User: The target is a DUF192 domain-containing protein from a Microthrixaceae bacterium.

Target sequence: MAWLTRGGEVLASAEVALSRSERRKGLIGRTSLDGVFILEAKSVHTFGVRFPIDVAFCDSTGVVVRIVSMPRNRVCLPVWSAKTAIEAPQGAFHEWSLSEGDQLEIR

Starting nanobody, numbered sequentially: QVQLVESGGGLVQAGDSLRLSCAASGLTFIRYAMGWFRQAPGREREFVASILSSGTSEYGTDSVKGRFAISRDNAKNTMYLQMNSLKPEDTAVYYCAAANVFILGANSDYWGQGTQVTVSS

A model of the two together, with the target as the first chain:
């Protein structure tokens, strides 16, 4: 069990994809997500994902460099500076007032 | 083995146009987002433009938007950068990059060796 934090504040529980198999599967087949799903990626897709998501892309230091809204069945343009993608149910980032430039940590 | 080979660079005068090409082999081209980067001596590598197989594209800075146009020919496994109204500030080595948008992971990105573009005043 991991946690997504900002300045010591816990934003959500986090599942971290550690294997190539977990990264490839992602959220495929799920109907919901309680926290966030985290993977090393510069791009994500929503083919096989059954609910809308928002994605925050972070650089190697954990700074948010782009936030995108992902309808189902889409591929986003790569965020070439990104190291990490954080997937959340649509609206979660707005609830936390997440912005580009925010420093995030995985604890 | 994946290879990305840039061509079309050279020495030109300010105001001229060049068209760069990036030929890709050893990959399923339509699964890759393609991109152009450039690096001038003593500077960090700068994002120029990228494009999905759908044609959806973006540009890095306002200084290149409107002068440069990225495109791709999926049947020929080739991406292009049309560079118009070239300025001395555009002098750099231009690199082709590819990222698989359906298979995620570190170190899955590919880069070409670069082609030199030199714009004299």
């Amino acid at each position: 069990m991991a946690w997504l934090t900002r300045g010591g504040e816990v934003l959500a529980s986090a599942e971290v994809a550690l294997s190539r198999s977990e990264r490839r599967k992602g959220l495929i087949g799920r109907t919901s997500l309680d926290g966030v799903f985290i993977l090393e990626a510069k791009s994500v897709h929503t083919f096989g994902v059954r609910f809308p998501i928002d994605v925050a892309f972070c650089d190697s230091t954990g700074v948010v460099v782009r936030i995108v809204s992902m309808p189902r069945n889409r591929v986003c343009l790569p965020v070439w500076s990104a190291k990490t993608a954080i997937e959340a149910p649509q609206g979660a980032f707005h609830e936390w007032s997440l912005s580009e430039g925010d420093q995030l940590e995985i604890r | 083995q994946v290879q990305l080979v840039e061509s079309g660079g050279g020495l030109v005068q300010a105001g001229d146009s060049l068209r760069l090409s990036c030929a890709a082999s050893g990959l399923t081209f339509i699964r890759y987002a393609m991109g152009w980067f450039r690096q001038a001596p003593g500077r960090e590598r700068e994002f120029v433009a990228s494009i999905l197989s759908s044609g959806t594209s973006e540009y890095g800075t306002d200084s290149v938007k409107g002068r440069f146009a990225i495109s791709r020919d999926n049947a020929k496994n080739t991406m292009y950068l049309q560079m118009n109204s070239l300025k001395p500030e555009d002098t750099a080595v231009y690199y082709c990059a590819a990222a698989n948008v359906f298979i995620l992971g570190a170190n899955s990105d590919y880069w070409g060796q670069g082609t030199q573009v030199t714009v004299s005043s």

All structures and changes in binding are computed, not measured.

Does the L104→F, G105→D mutant show enhanced affinity over the starting nanobody?

Model: Yes, predicted affinity is enhanced, and this mutant becomes the parent. In CDR3, F104 keeps leucine's backbone hydrogen bond to target R23 and its contact with A41, while adding side-chain contacts with R23, L39, S43, V44 and H45. Position 105 only grazes target R23 and E40, before and after. The larger ring may help, but the mutations aren't tested separately.

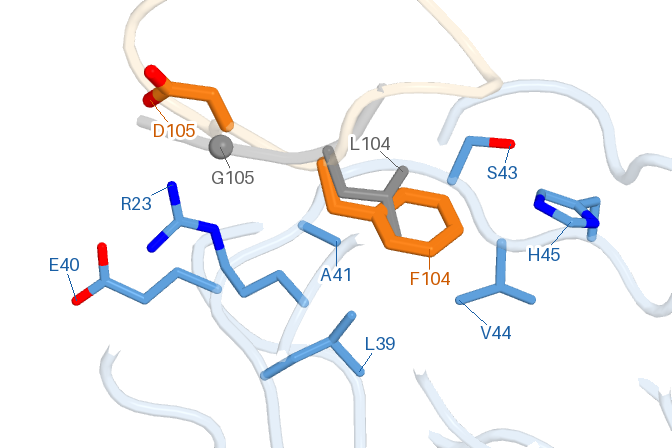
L104→F and G105→D near target R23, A41 and H45, with old side chains gray, new ones orange and target residues blue. Here and below, any dashes link polar atoms that lie close in one sampled model; the text follows the consensus of the predictions, so the two can differ.

User: Is A33→L with S50→G worth synthesizing for tighter binding?

Model: No, it is predicted to bind far worse. In the parent, A33 in CDR1 meets target P78, and S50 in CDR2 meets target W80. The mutant has no reliable placement, so crowding from leucine and lost support from glycine are both guesses.

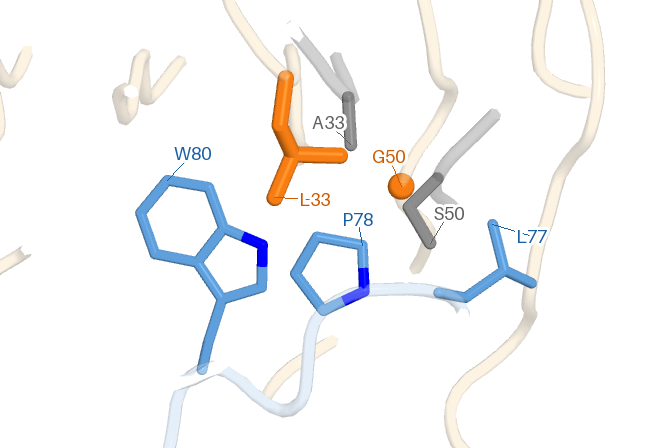
A33→L and S50→G beside target P78 and W80.

User: Is binding diminished in the D105→H mutant?

Model: Yes, greatly, in the prediction. Where aspartate brushes target R23 and E40, histidine touches R20 and hydrogen-bonds to R23. These added contacts don't explain the loss, though a negative charge may suit the nearby arginines better.

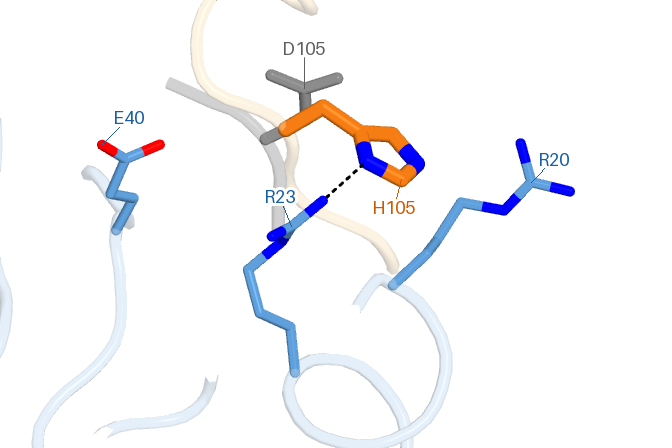
D105→H among target R20, R23 and E40.

User: Does binding survive I51→S with A98→V intact?

Model: No, predicted binding weakens sharply, and the mutant's position is uncertain. I51 in CDR2 only skims target L77, as A98 in CDR3 does W80. Such light contacts explain little, so the mutations may instead disturb the nanobody's own packing.

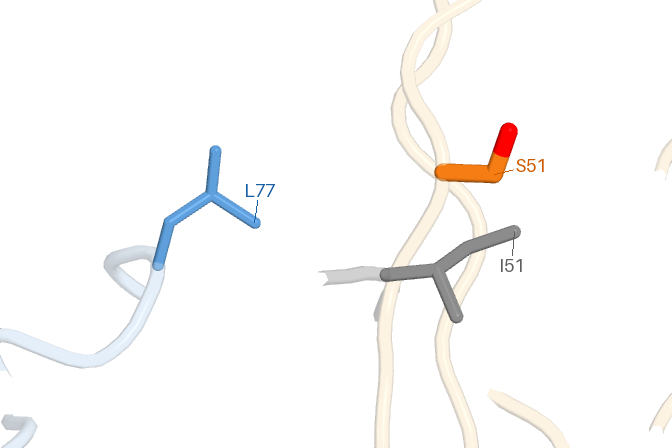
I51→S near target L77.

User: Should I prioritize S50→E?

Model: No, predicted binding falls steeply. Serine rests against target W80, whereas glutamate hydrogen-bonds to it and touches L77. The nanobody's A99 and V101 gain contact with target P78, but its framework F47 loses W80 and its L52 loses V75. A longer, charged side chain seems to unsettle this hydrophobic patch.

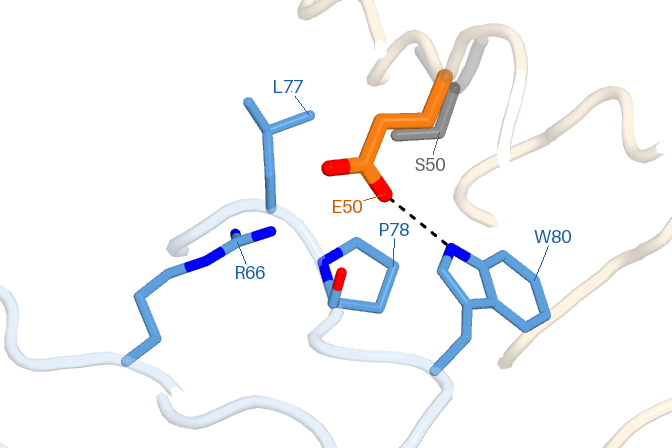
S50→E with target L77, P78 and W80.

User: Assume L52→F and F104→T are introduced. Is binding predicted to drop?

Model: Yes, heavily, and no dependable complex emerges. The parent's L52, in CDR2, lies along target V75, C76 and L77, while F104 fills the area around target A41 and H45. Both side chains change shape, so neither can be singled out.

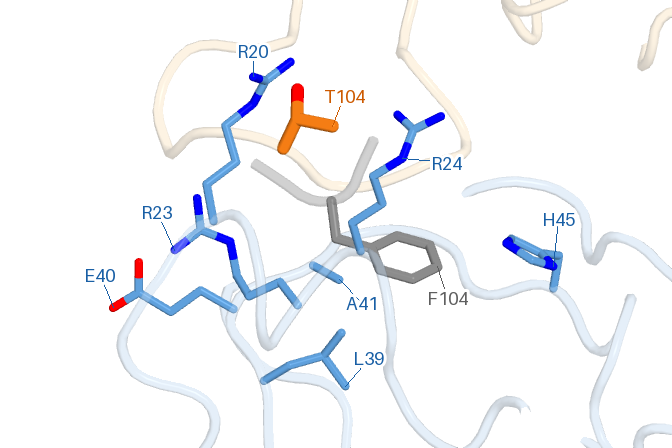
F104→T, laid onto the parent's pose, near target R23, A41 and H45.

User: Does L52→I with A98→T enhance affinity over the parent?

Model: No, predicted affinity is much diminished, with no clear binding mode. Both new side chains branch next to the backbone. That could spoil L52's fit along target V75 to L77, or crowd the space around A98, which hardly reaches target W80.

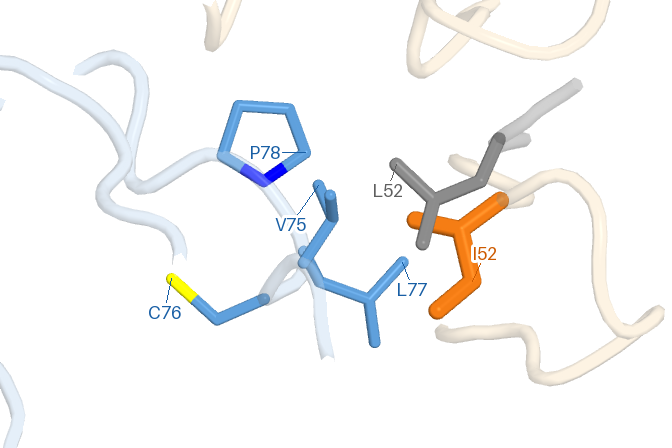
L52→I beside target V75, C76 and L77.

User: Is E58→L worth making?

Model: No, it is expected to bind far worse, and its placement is unresolved. E58 in CDR2 forms a salt bridge with target R66 and leans on L77. Leucine could offer the hydrophobic contact but cannot pair with arginine, suggesting that the charge matters.

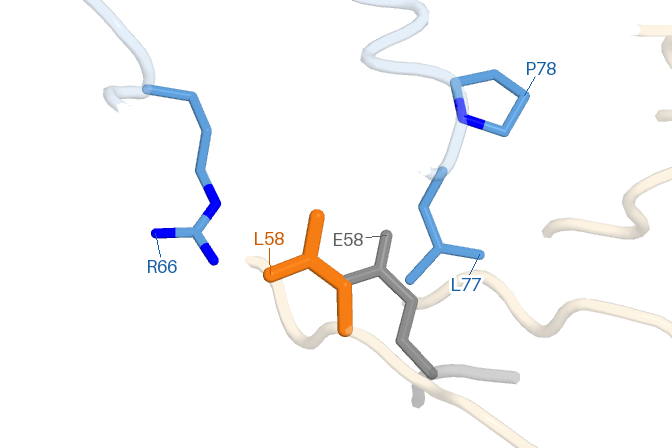
E58→L near target R66 and L77.

User: Does F102→L diminish binding?

Model: Yes, predicted binding is diminished. F102 in CDR3 nestles against target H45, F47 and V75. Leucine holds no consistent contact, and the nanobody's L52 also loses target V75. This partly aromatic patch appears to need a broad ring, beyond simple hydrophobicity.

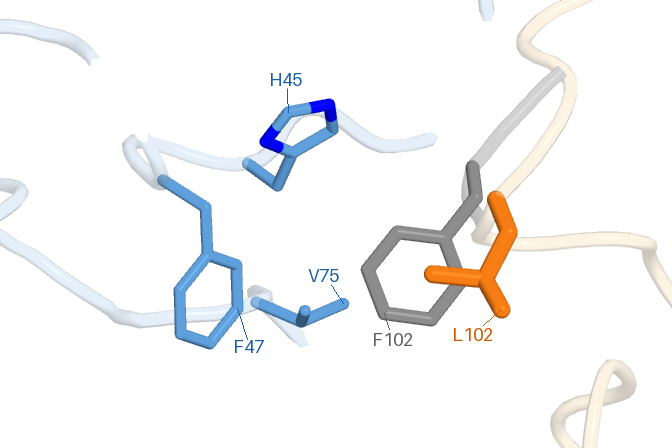
F102→L facing target H45, F47 and V75.

User: Does binding survive S57→L with D109→Y?

Model: No, it weakens greatly in the prediction, leaving no trustworthy arrangement. S57 in CDR2 scarcely meets target L77, but D109 in CDR3 forms a salt bridge with target K42. Losing that bridge is a plausible cause, though this pair doesn't isolate it.

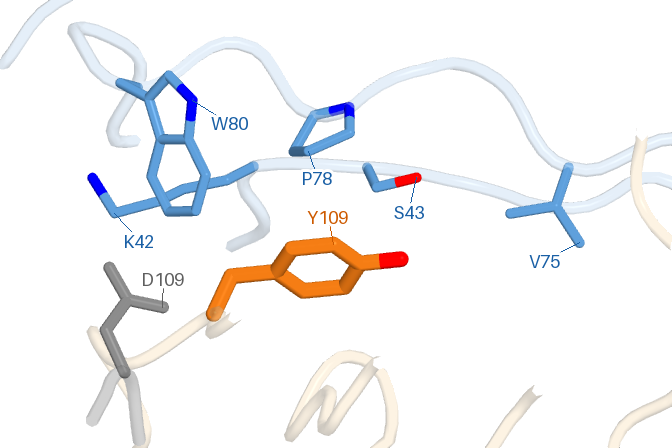
D109→Y near target K42 and W80.

User: Should I put D109→N high on my list?

Model: No, computed binding falls a long way. Asparagine is about the size of aspartate and still touches target K42, but the salt bridge disappears. That points to the negative charge as the important feature.

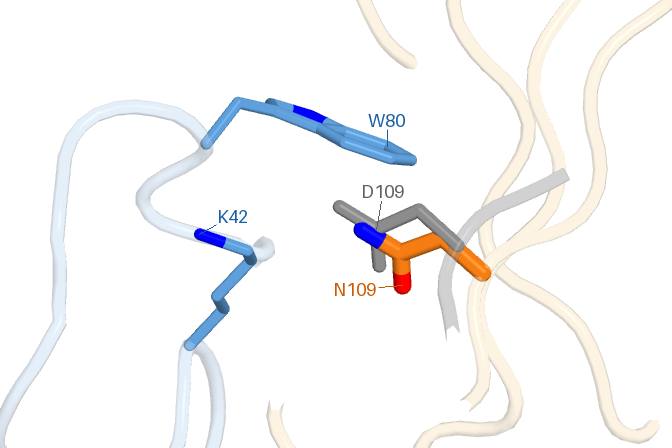
D109→N with target K42 and W80.

User: Suppose L52→N is introduced. Is binding predicted to drop?

Model: Yes, steeply, and the mutant finds no convincing position. Leucine covers the largely nonpolar stretch of target V75, C76 and L77. A polar amide is probably a poor substitute there, since burying it costs hydrogen bonds to water.

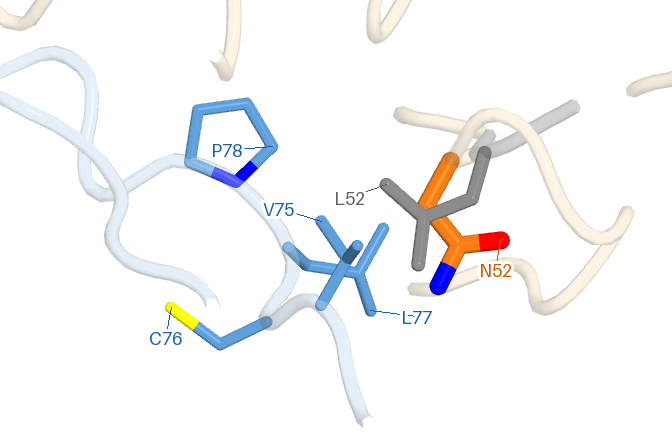
L52→N, laid onto the parent's pose, beside target V75, C76 and L77.

User: Does the S57→Y, V101→N mutant show enhanced affinity?

Model: No, modelled affinity is far lower, and the docking is uncertain. V101 in CDR3 touches target S43 and V75, while S57 sits at the fringe near target L77. Either asparagine's polarity or tyrosine's bulk could be responsible.

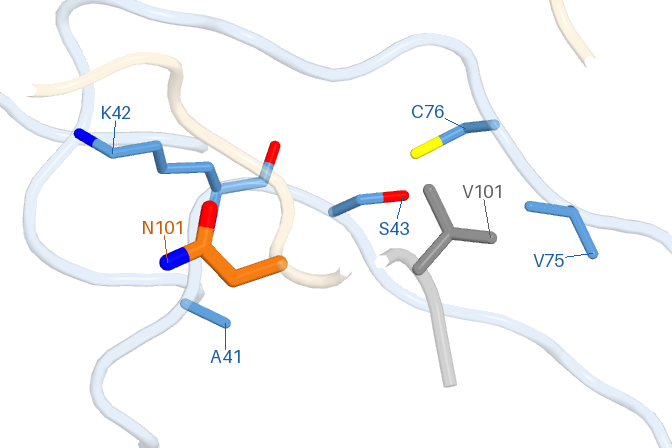
V101→N, laid onto the parent's pose, near target S43 and V75.

User: Is F102→S worth synthesizing?

Model: No, it is predicted to bind far worse, without a settled placement. Serine is presumably too small and polar to replace the ring against target H45, F47 and V75. This agrees with the milder loss for leucine, which retains some hydrophobic bulk.

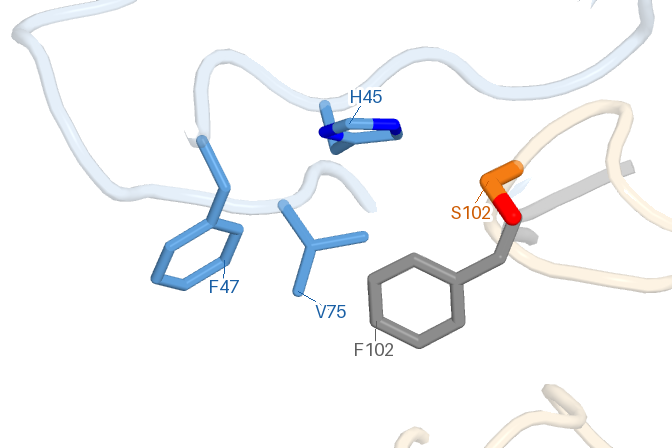
F102→S facing target H45, F47 and V75.

User: Is binding diminished by E58→S?

Model: Yes, the predicted loss is large, and the complex is poorly defined. Serine has neither glutamate's charge for target R66 nor its length for reaching L77. With polar and hydrophobic replacements both faring badly, the salt bridge is the likely common factor.

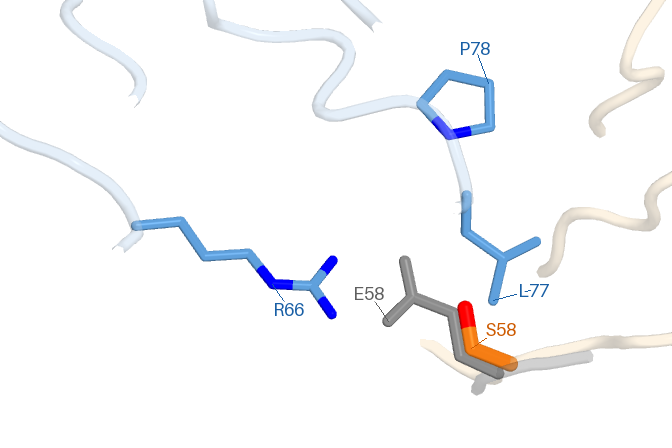
E58→S near target R66 and L77.

User: Does binding survive A99→H intact?

Model: Yes, and it improves greatly in the prediction, making this the new parent. Alanine at this CDR3 position touches only target W80. Histidine keeps that contact and extends to K42 and P78, although the nanobody's F104 loses target S43. The flat ring probably fills space that alanine leaves open.

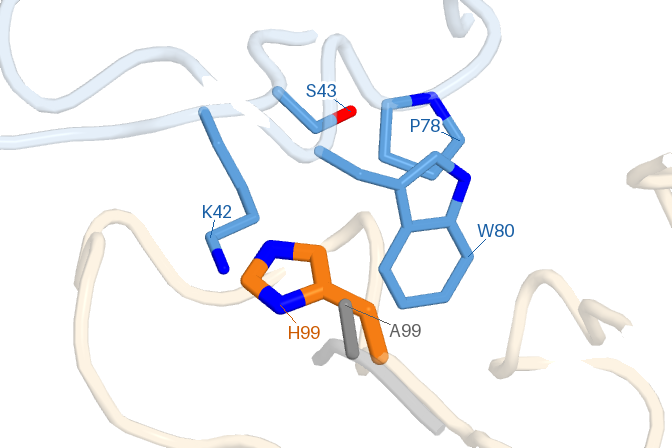
A99→H among target K42, P78 and W80.

User: Should I prioritize F104→G?

Model: Yes, predicted binding rises, and this becomes the parent. The ring's contacts with target R23, L39, A41, V44 and H45 vanish, along with the backbone bond to R23. Instead, G104 forms a backbone-to-backbone hydrogen bond with target K42. The nanobody's H99 gains a hydrogen bond to target S43 and its I103 settles against R24, while V101 loses S43. Glycine's flexibility may let the loop reseat, so a bulky side chain appears dispensable here.

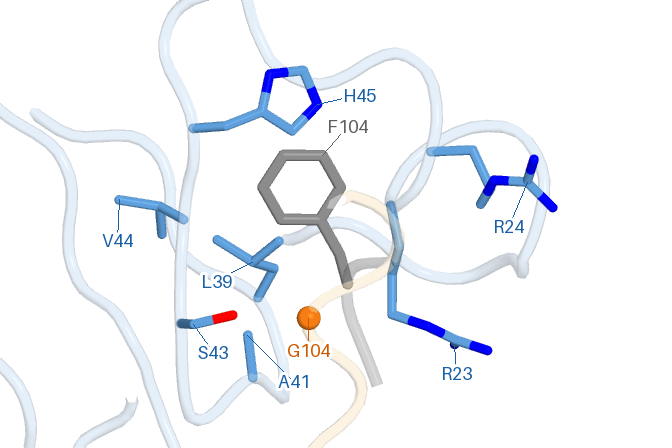
F104→G near target R23, A41, S43 and H45.

User: Assume H99→R and D105→G are introduced. Is binding predicted to drop?

Model: Yes, substantially, with no credible pose. H99 touches target K42, P78 and W80 and hydrogen-bonds to S43, whereas D105 lies lightly against target R23 and E40 to K42. Arginine might repel K42, but losing the aspartate could also contribute.

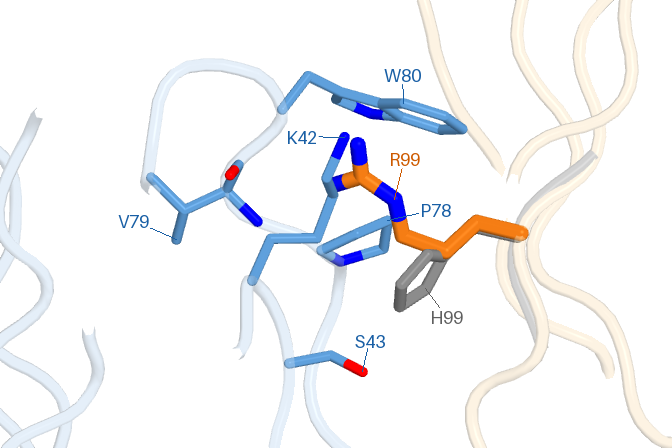
H99→R, laid onto the parent's pose, near target K42, S43, P78 and W80.

User: Does V101→M enhance affinity over the parent?

Model: No, predicted affinity is diminished, so the parent stays. Valine and methionine both touch target V75, so the contacts don't explain the difference. A compact side chain may simply hold the loop better.

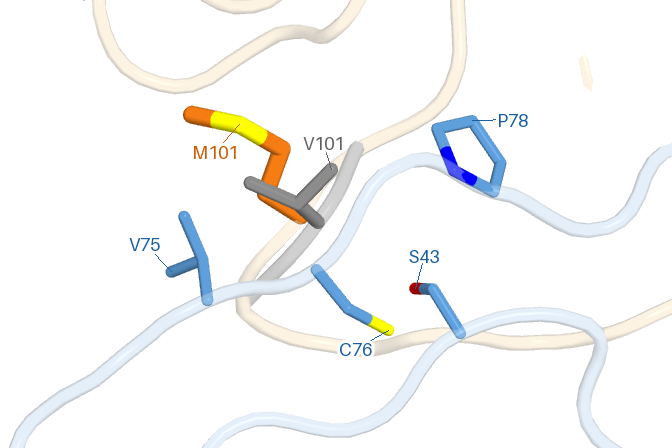
V101→M beside target V75.

User: Which design is best overall, and what does this target want?

Model: The best carries A99→H, L104→G and G105→D, all in CDR3. It is predicted to bind far better than the starting nanobody, with a confidently modelled interface.

Its sequence: QVQLVESGGGLVQAGDSLRLSCAASGLTFIRYAMGWFRQAPGREREFVASILSSGTSEYGTDSVKGRFAISRDNAKNTMYLQMNSLKPEDTAVYYCAAHNVFIGDANSDYWGQGTQVTVSS

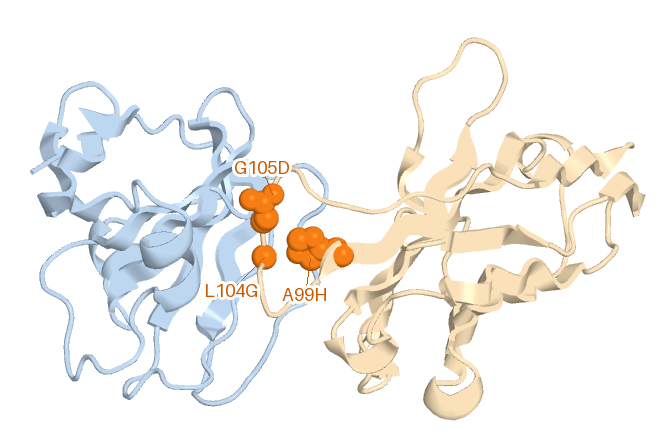
The final complex, with the target pale blue, the nanobody pale orange and side chains differing from the start as orange spheres.

The predictions favor close hydrophobic contact flanked by salt bridges. On the nanobody, keep leucine at 52 along target V75 to L77, an aromatic ring at 102 against target H45, F47 and V75, and compact valine at 101. Keep acidic residues at 58 and 109, paired with target R66 and K42.

Target W80 is cradled by the nanobody's F37, F47, S50, A97 and H99, though F37, F47 and A97 are untested. Histidine at 99 gives the largest predicted gain, also reaching target K42, S43 and P78. Glycine at 104 is favored in that setting, with its backbone bonded to target K42, while the nanobody's A106 and N107 engage target K83.

The predictions argue against neutralizing either salt bridge, shrinking F102, lengthening V101, or placing glutamate at 50, asparagine at 52 or histidine at 105. Extra contacts alone are no guarantee of better predicted binding.